Side-chain changes in a minibinder against a clostridial nitroreductase domain protein

The target was a nitroreductase domain-containing protein from Clostridia.

Target sequence: MDFFETVSKRGSYRREFVNEIIPQEDLEQIIMAGIKAPSGYNHQTTSFIVITNKEFMKKLATIIDTPAMQTASAMIIPLSEYWQAENGLSFEIEDYASATENVMLAITAKGYAGVWIDGQIKLCDAGERIAAVLNIPEGKHIRAIIPMGKPMHEVTQREKKPLQERVTFIS

Starting binder sequence: GIEELKAELAALEAKAQPVIDAVREVSKMVYNLEVELDIPPGGPNSKAIEAEIQELHKVYAAYDEEEKPLSRQIKKVERQIKALQ

Folding the sequences together gives this model.
């Protein structure tokens, strides 16, 4: 899939997925896209958990109970860790967001769909409950959960403000 | 002892459960509205639906604030139990 076509087709897919196994090669290529994202000082503060185990996915779907979570073929969890340069600069959140958007584009480019769930992670300790299920060590932060798979329905993209409202050219 | 701490943990979790359940119900309402915004994007009711989602997010925030003190107490008791094991 062409890169600009991929950007145009990427959407937050909140509905059901087809019950279909995602090849390991596809998951590896998707994660490699995230790994290749830029990071502050190239410190690479983002890592990932990829879940295809149905029992784990079932447990996580009881914590975040949506059709996408209940029917996912895989779940991708970006983790971050704190790092600070000697000058006080830290880029943990920026690194995570950069890597995660590359993952979302790669999901789309492979003909899959997903949704970047970060709001519900922050409610009623859902992130901490997920971390307990996955035995994630202290110092690694769950940033989001991304249920993914082959979409059962059409994937749509929310309307964006016109280019002219969001850019100034200086020539 | 550890048995008293486990009883305290269970009581705190029981107090938190109704808040967790309420948040789950609000999440279902938000999910349905988010799907409505997607099909089709930019439909004639989009602004009204977006406004309703924002009101539901305020409800989320209120429940999250109610749950925070319980969550802190649960974490404290869990750490105390772990220290005895």
């Amino acid at each position: 899939m062409d890169f600009f076509e991929t950007v145009s087709k990427r959407g937050s897919y909140r509905r059901e997925f087809v019950n279909e196994i995602i090849p390991q090669e596809d998951l590896e290529q998707i994660i490699m896209a995230g790994i290749k994202a830029p990071s502050g000082y190239n410190h690479q503060t983002t890592s990932f958990i990829v879940i295809t185990n149905k029992e784990f996915m079932k447990k996580l779907a009881t914590i975040i109970d949506t059709p996408a979570m209940q029917t996912a073929s895989a779940m991708i969890i970006p983790l971050s860790e704190y790092w600070q340069a000697e000058n006080g600069l830290s880029f943990e959140i920026e690194d995570y967001a950069s890597a995660t958007e590359n993952v979302m584009l790669a999901i789309t480019a492979k003909g899959y769909a997903g949704v970047w769930i970060d709001g519900q992670i922050k409610l009623c300790d859902a992130g901490e409950r997920i971390a307990a299920v996955l035995n994630i060590p202290e110092g690694k932060h769950i940033r989001a959960i991304i249920p993914m798979g082959k979409p059962m329905h059409e994937v749509t993209q929310r309307e964006k403000k016109p280019l002219q409202e969001r850019v100034t050219f200086i020539s | 002892g550890i048995e008293e701490l486990k009883a305290e943990l269970a009581a705190l979790e029981a107090k938190a459960q109704p808040v967790i359940d309420a948040v789950r119900e609000v999440s279902k309402m938000v999910y349905n509205l988010e799907v409505e915004l997607d099909i089709p994007p930019g439909g004639p009711n989009s602004k009204a639906i977006e406004a309703e989602i924002q009101e539901l997010h305020k409800v989320y925030a209120a429940y999250d604030e109610e749950e925070k003190p319980l969550s802190r107490q649960i974490k404290k008791v869990e750490r105390q139990i772990k220290a005895l094991q």

All structures and outcomes described here were computed from models of the binding interface, not measured.

1. The first variant carried P44E, replacing a proline in the binder's loop that made no consistent contact with the target. Predicted affinity was about the same as for the starting design, which remained the baseline. The glutamate could not be placed reliably, so its contacts were unknown.

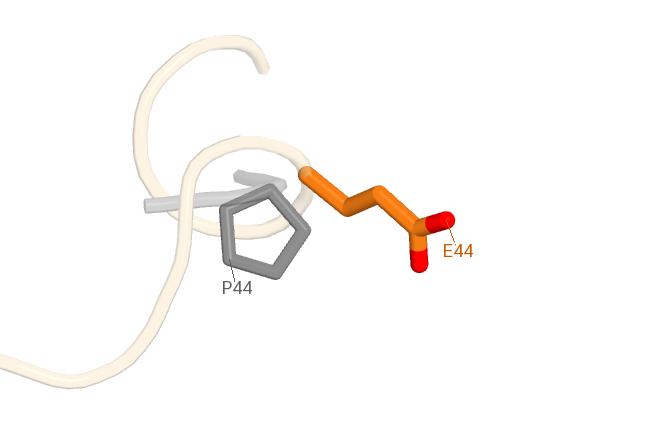
The P44E site, with the old side chain in gray and the new one in orange; target residues, blue in the close-ups, are too distant to appear here. Only one of the repeated predictions is pictured each time, with dashes for its possible hydrogen bonds; the text goes by what most predictions agree on, which may be fewer bonds.

2. R24H changed an arginine in the binder's first helix that only grazed target Thr62 and Asp65. The mutation was predicted to be tolerated, without benefit, and the baseline stood. His24 made no lasting target contact, suggesting that the arginine's light touch had contributed little.

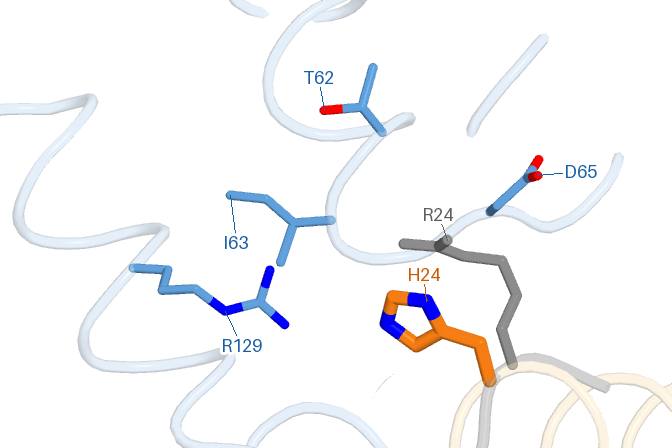
R24H with target Thr62, Ile63, Asp65 and Arg129.

3. E34D shortened an acidic side chain in the first helix. Binder Glu34 had rested against target Arg14 and formed both a salt bridge and a backbone hydrogen bond with target Arg158. Predicted binding was essentially unchanged, and Glu34 stayed. Asp34 preserved those interactions and added a salt bridge to Arg14, so either acid seemed to suit this positively charged patch.

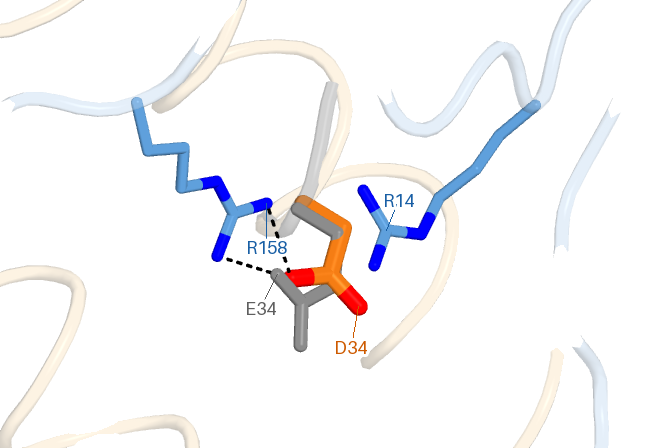
E34D with target Arg14 and Arg158.

4. D38Y put an aromatic residue at the end of the first helix, where binder Asp38 had formed salt bridges with target Arg14 and Arg158 and a backbone hydrogen bond with target Thr156. It was predicted to weaken binding and was dropped. The tyrosine's position was uncertain, but removing a negative charge that paired with two arginines was a plausible cause.

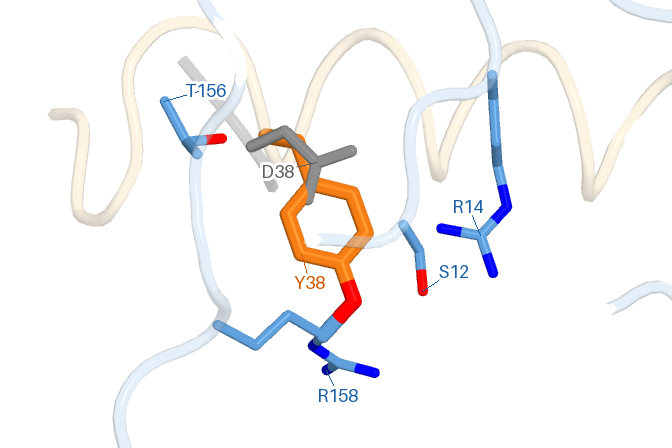
D38Y with target Ser12, Arg14, Thr156 and Arg158.

5. L37G removed the side chain of the neighbouring binder leucine, which had lain against target Arg158. Predicted affinity was lower, so the baseline kept Leu37. No reliable geometry emerged for Gly37. Glycine cannot supply leucine's packing surface and also tends to destabilize helices, and either effect could have mattered.

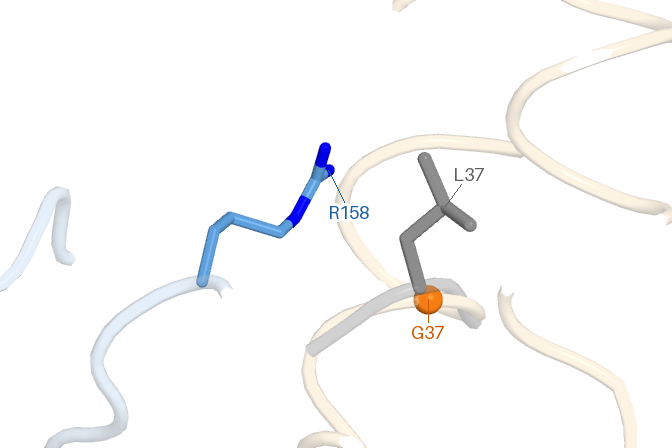
L37G with target Arg158.

6. E67H altered the binder's second helix, where Glu67 had touched target Cys124 while holding its negative charge close to target Asp125. This variant was expected to be a much stronger binder and became the baseline.

His67 packed against both Cys124 and Asp125. Histidine is mostly uncharged at neutral pH, so it probably relieved the repulsion between the acids while still filling the site. Contacts also shifted along the first helix: binder Ser27, Lys28 and Val35 gained contacts with target Gln120, Asp65 and Arg14, respectively, while binder Ile20 lost its contact with Cys124. These adjustments may have contributed too.

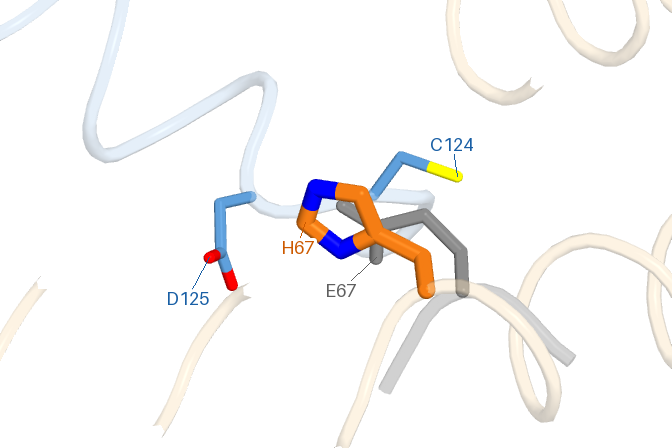
E67H with target Cys124 and Asp125.

7. E34D was tried again, now alongside His67. In this baseline, binder Glu34 still touched target Arg14 and held its salt bridge and backbone hydrogen bond with target Arg158. Predicted affinity hardly moved, and the mutation was not retained. Asp34 reproduced the same interactions, again suggesting that the acid's exact length mattered little.

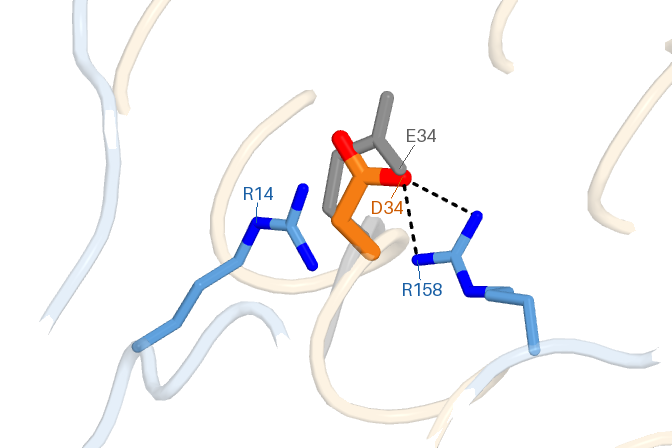
E34D in the His67 background, with target Arg14 and Arg158.

8. L37S placed a small polar residue where binder Leu37 had packed against target Arg158. Predicted affinity was far lower, and the baseline was unchanged. Ser37 formed a hydrogen bond with Arg158, but binder Glu34 lost its salt bridge to that arginine and gained one to target Arg14. The new bonds apparently could not make up for the lost packing and the original charge pairing.

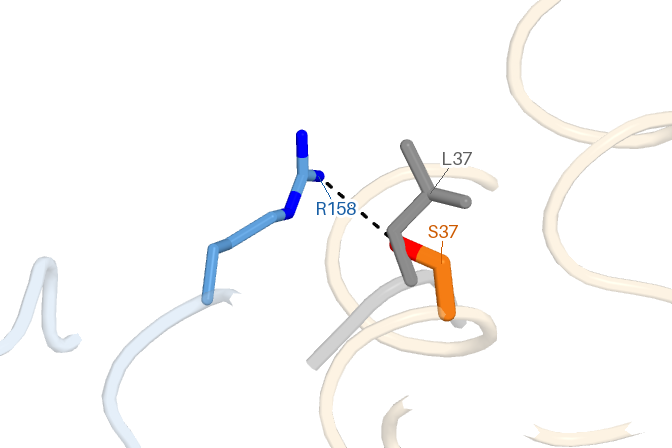
L37S with target Arg158.

9. L37A trimmed the same leucine, the packing partner of target Arg158, to a methyl side chain. The change was predicted to be damaging and was set aside. Ala37 scarcely reached Arg158, and binder Val35 lost its contact with target Arg14. Because alanine favors helices, the simplest explanation covering glycine, serine and alanine was that all were too small to support the arginine as leucine did.

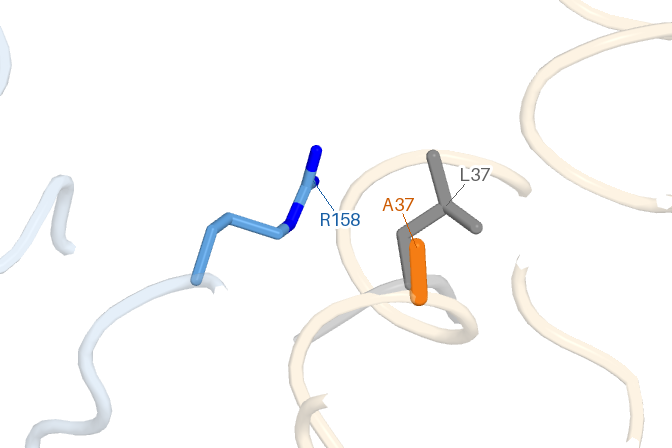
L37A with target Arg158.

10. S27L enlarged a serine in the binder's first helix that had contacted target Gln120. The variant was expected to bind about as well as the baseline, which kept Ser27. Leu27 touched Gln120 and also reached target Leu123, while binder Val35 lost contact with target Arg14. The gain and loss may have offset each other, or both may have been minor.

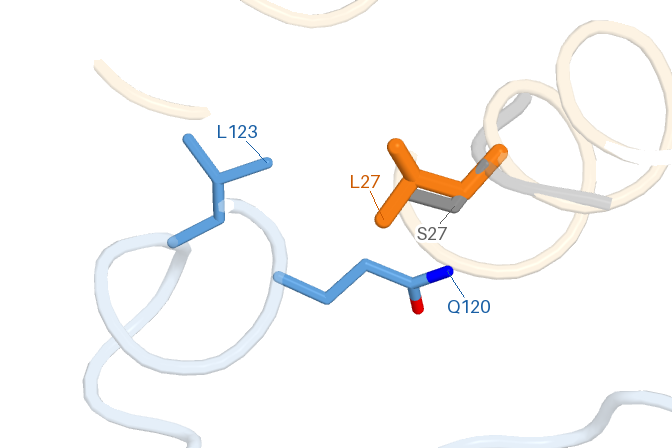
S27L with target Gln120 and Leu123.

11. D38Y returned in the His67 background, again replacing the aspartate that bridged target Arg14 and Arg158 and made a backbone hydrogen bond with target Thr156. The result was a weaker predicted binder, and Asp38 remained.

Tyr38 formed a hydrogen bond with Arg14 and lay against Thr156 and Arg158. Binder Glu34 lost both of its bonds to Arg158 and paired with Arg14, while binder Glu50 gained a salt bridge to Arg158. This rearranged network seemed a poor substitute for a compact acid engaging both arginines.

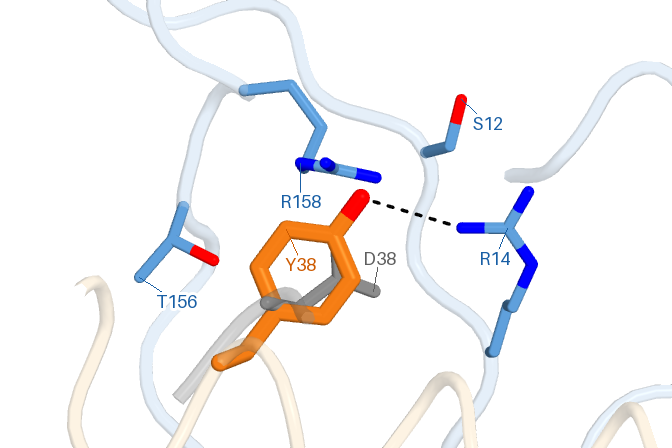
D38Y in the His67 background, with target Ser12, Arg14, Thr156 and Arg158.

12. V35R introduced a long, positive side chain into the first helix, where binder Val35 had touched target Arg14 and Arg15. Predicted affinity fell, so the valine stayed. Arg35 kept only the contact with Arg15. A small nonpolar residue probably fitted better beside these arginines because it could pack against both without bringing another positive charge near them.

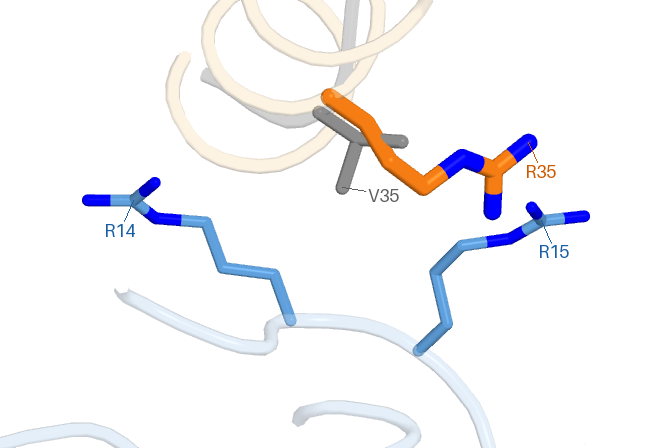
V35R with target Arg14 and Arg15.

13. Y31W enlarged an aromatic residue in the first helix. Binder Tyr31 had made a hydrogen bond to the backbone of target Arg14 and packed against target Arg14, Thr66 and Pro67. The mutation was predicted to strengthen binding and joined E67H in the baseline.

Trp31 kept the hydrogen bond and the contacts with Arg14 and Thr66, but exchanged Pro67 for target Val115 and Ile117. The larger indole ring likely helped by reaching these hydrophobic residues while still offering a hydrogen bond donor.

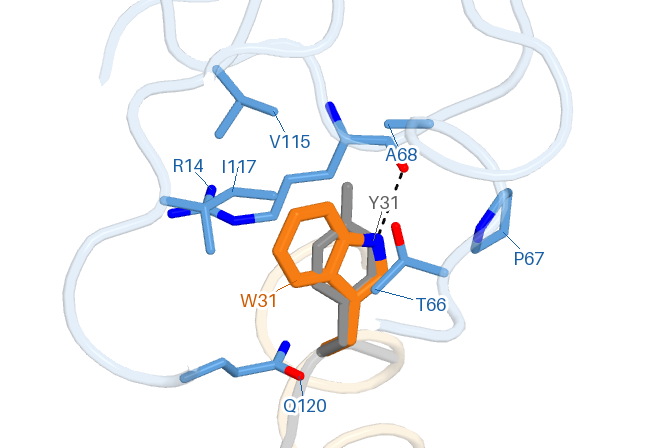
Y31W with nearby target residues, including Arg14, Thr66, Pro67, Val115 and Ile117.

14. Y60E substituted an acid for a tyrosine in the binder's second helix that had rested on target Leu123. It was predicted to be advantageous and was carried into the baseline. Glu60 still touched Leu123, and binder Lys75 lost its salt bridge to target Asp125. These contacts did not explain the improvement.

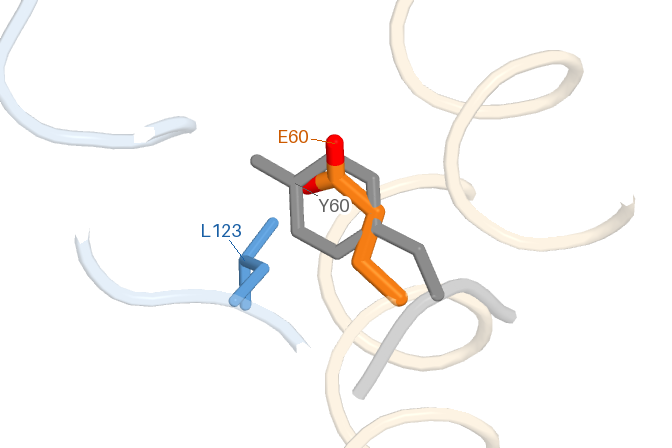
Y60E with target Leu123.

15. W31R replaced the binder tryptophan that had packed against target Arg14, Thr66, Val115 and Ile117 and formed a hydrogen bond with the Arg14 backbone. It was predicted to weaken binding greatly, and Trp31 was kept.

Arg31 retained only the packing against Thr66 and brought its positive charge close to Arg14. Repulsion, lost hydrophobic contact and the missing hydrogen bond probably acted together, outweighing a new salt bridge between binder Glu34 and target Arg14.

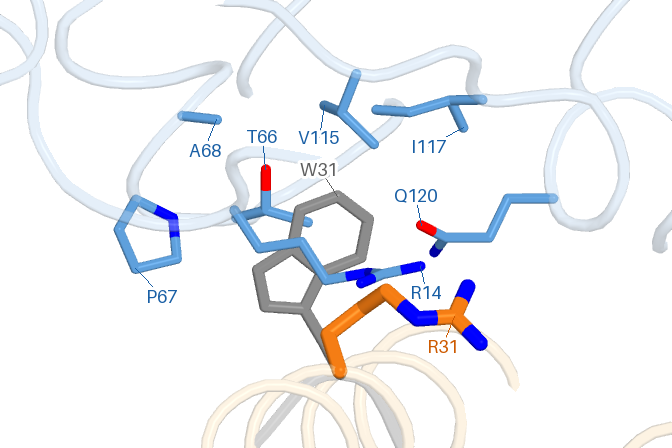
W31R with nearby target residues, including Arg14, Thr66, Val115 and Ile117.

The best design combined E67H, Y31W and Y60E. Its predicted affinity was far higher than that of the starting design, and its interface was modelled with confidence.

Final binder sequence: GIEELKAELAALEAKAQPVIDAVREVSKMVWNLEVELDIPPGGPNSKAIEAEIQELHKVEAAYDEEHKPLSRQIKKVERQIKALQ

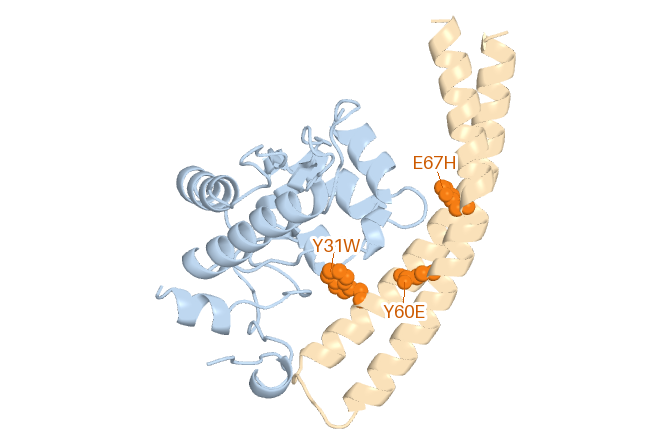
The final complex, with the target in pale blue, the binder in pale orange and the side chains changed by Y31W, Y60E and E67H as orange spheres.

Around target Arg14, Arg15 and Arg158, the predictions favored a binder that combined negative charge with nonpolar packing. Binder Asp38 engaged two arginines and was preferred to tyrosine, while position 34 accepted either glutamate or aspartate. Binder Val35 and Leu37 supplied the packing. At binder position 31, tryptophan was the best residue tried, pairing a hydrogen bond to the target backbone with hydrophobic contact on target Val115 and Ile117.

Around target Leu123, Cys124 and Asp125, the predictions strongly favored histidine over an acid at binder position 67. They also favored glutamate over tyrosine at position 60, for unclear reasons. Binder positions 24, 27 and 44 each tolerated the one substitution tried. The changes to avoid, by these predictions, were arginine at binder position 31 or 35, a small residue at 37, tyrosine in place of the acid at 38, and a negative charge at 67 beside target Asp125.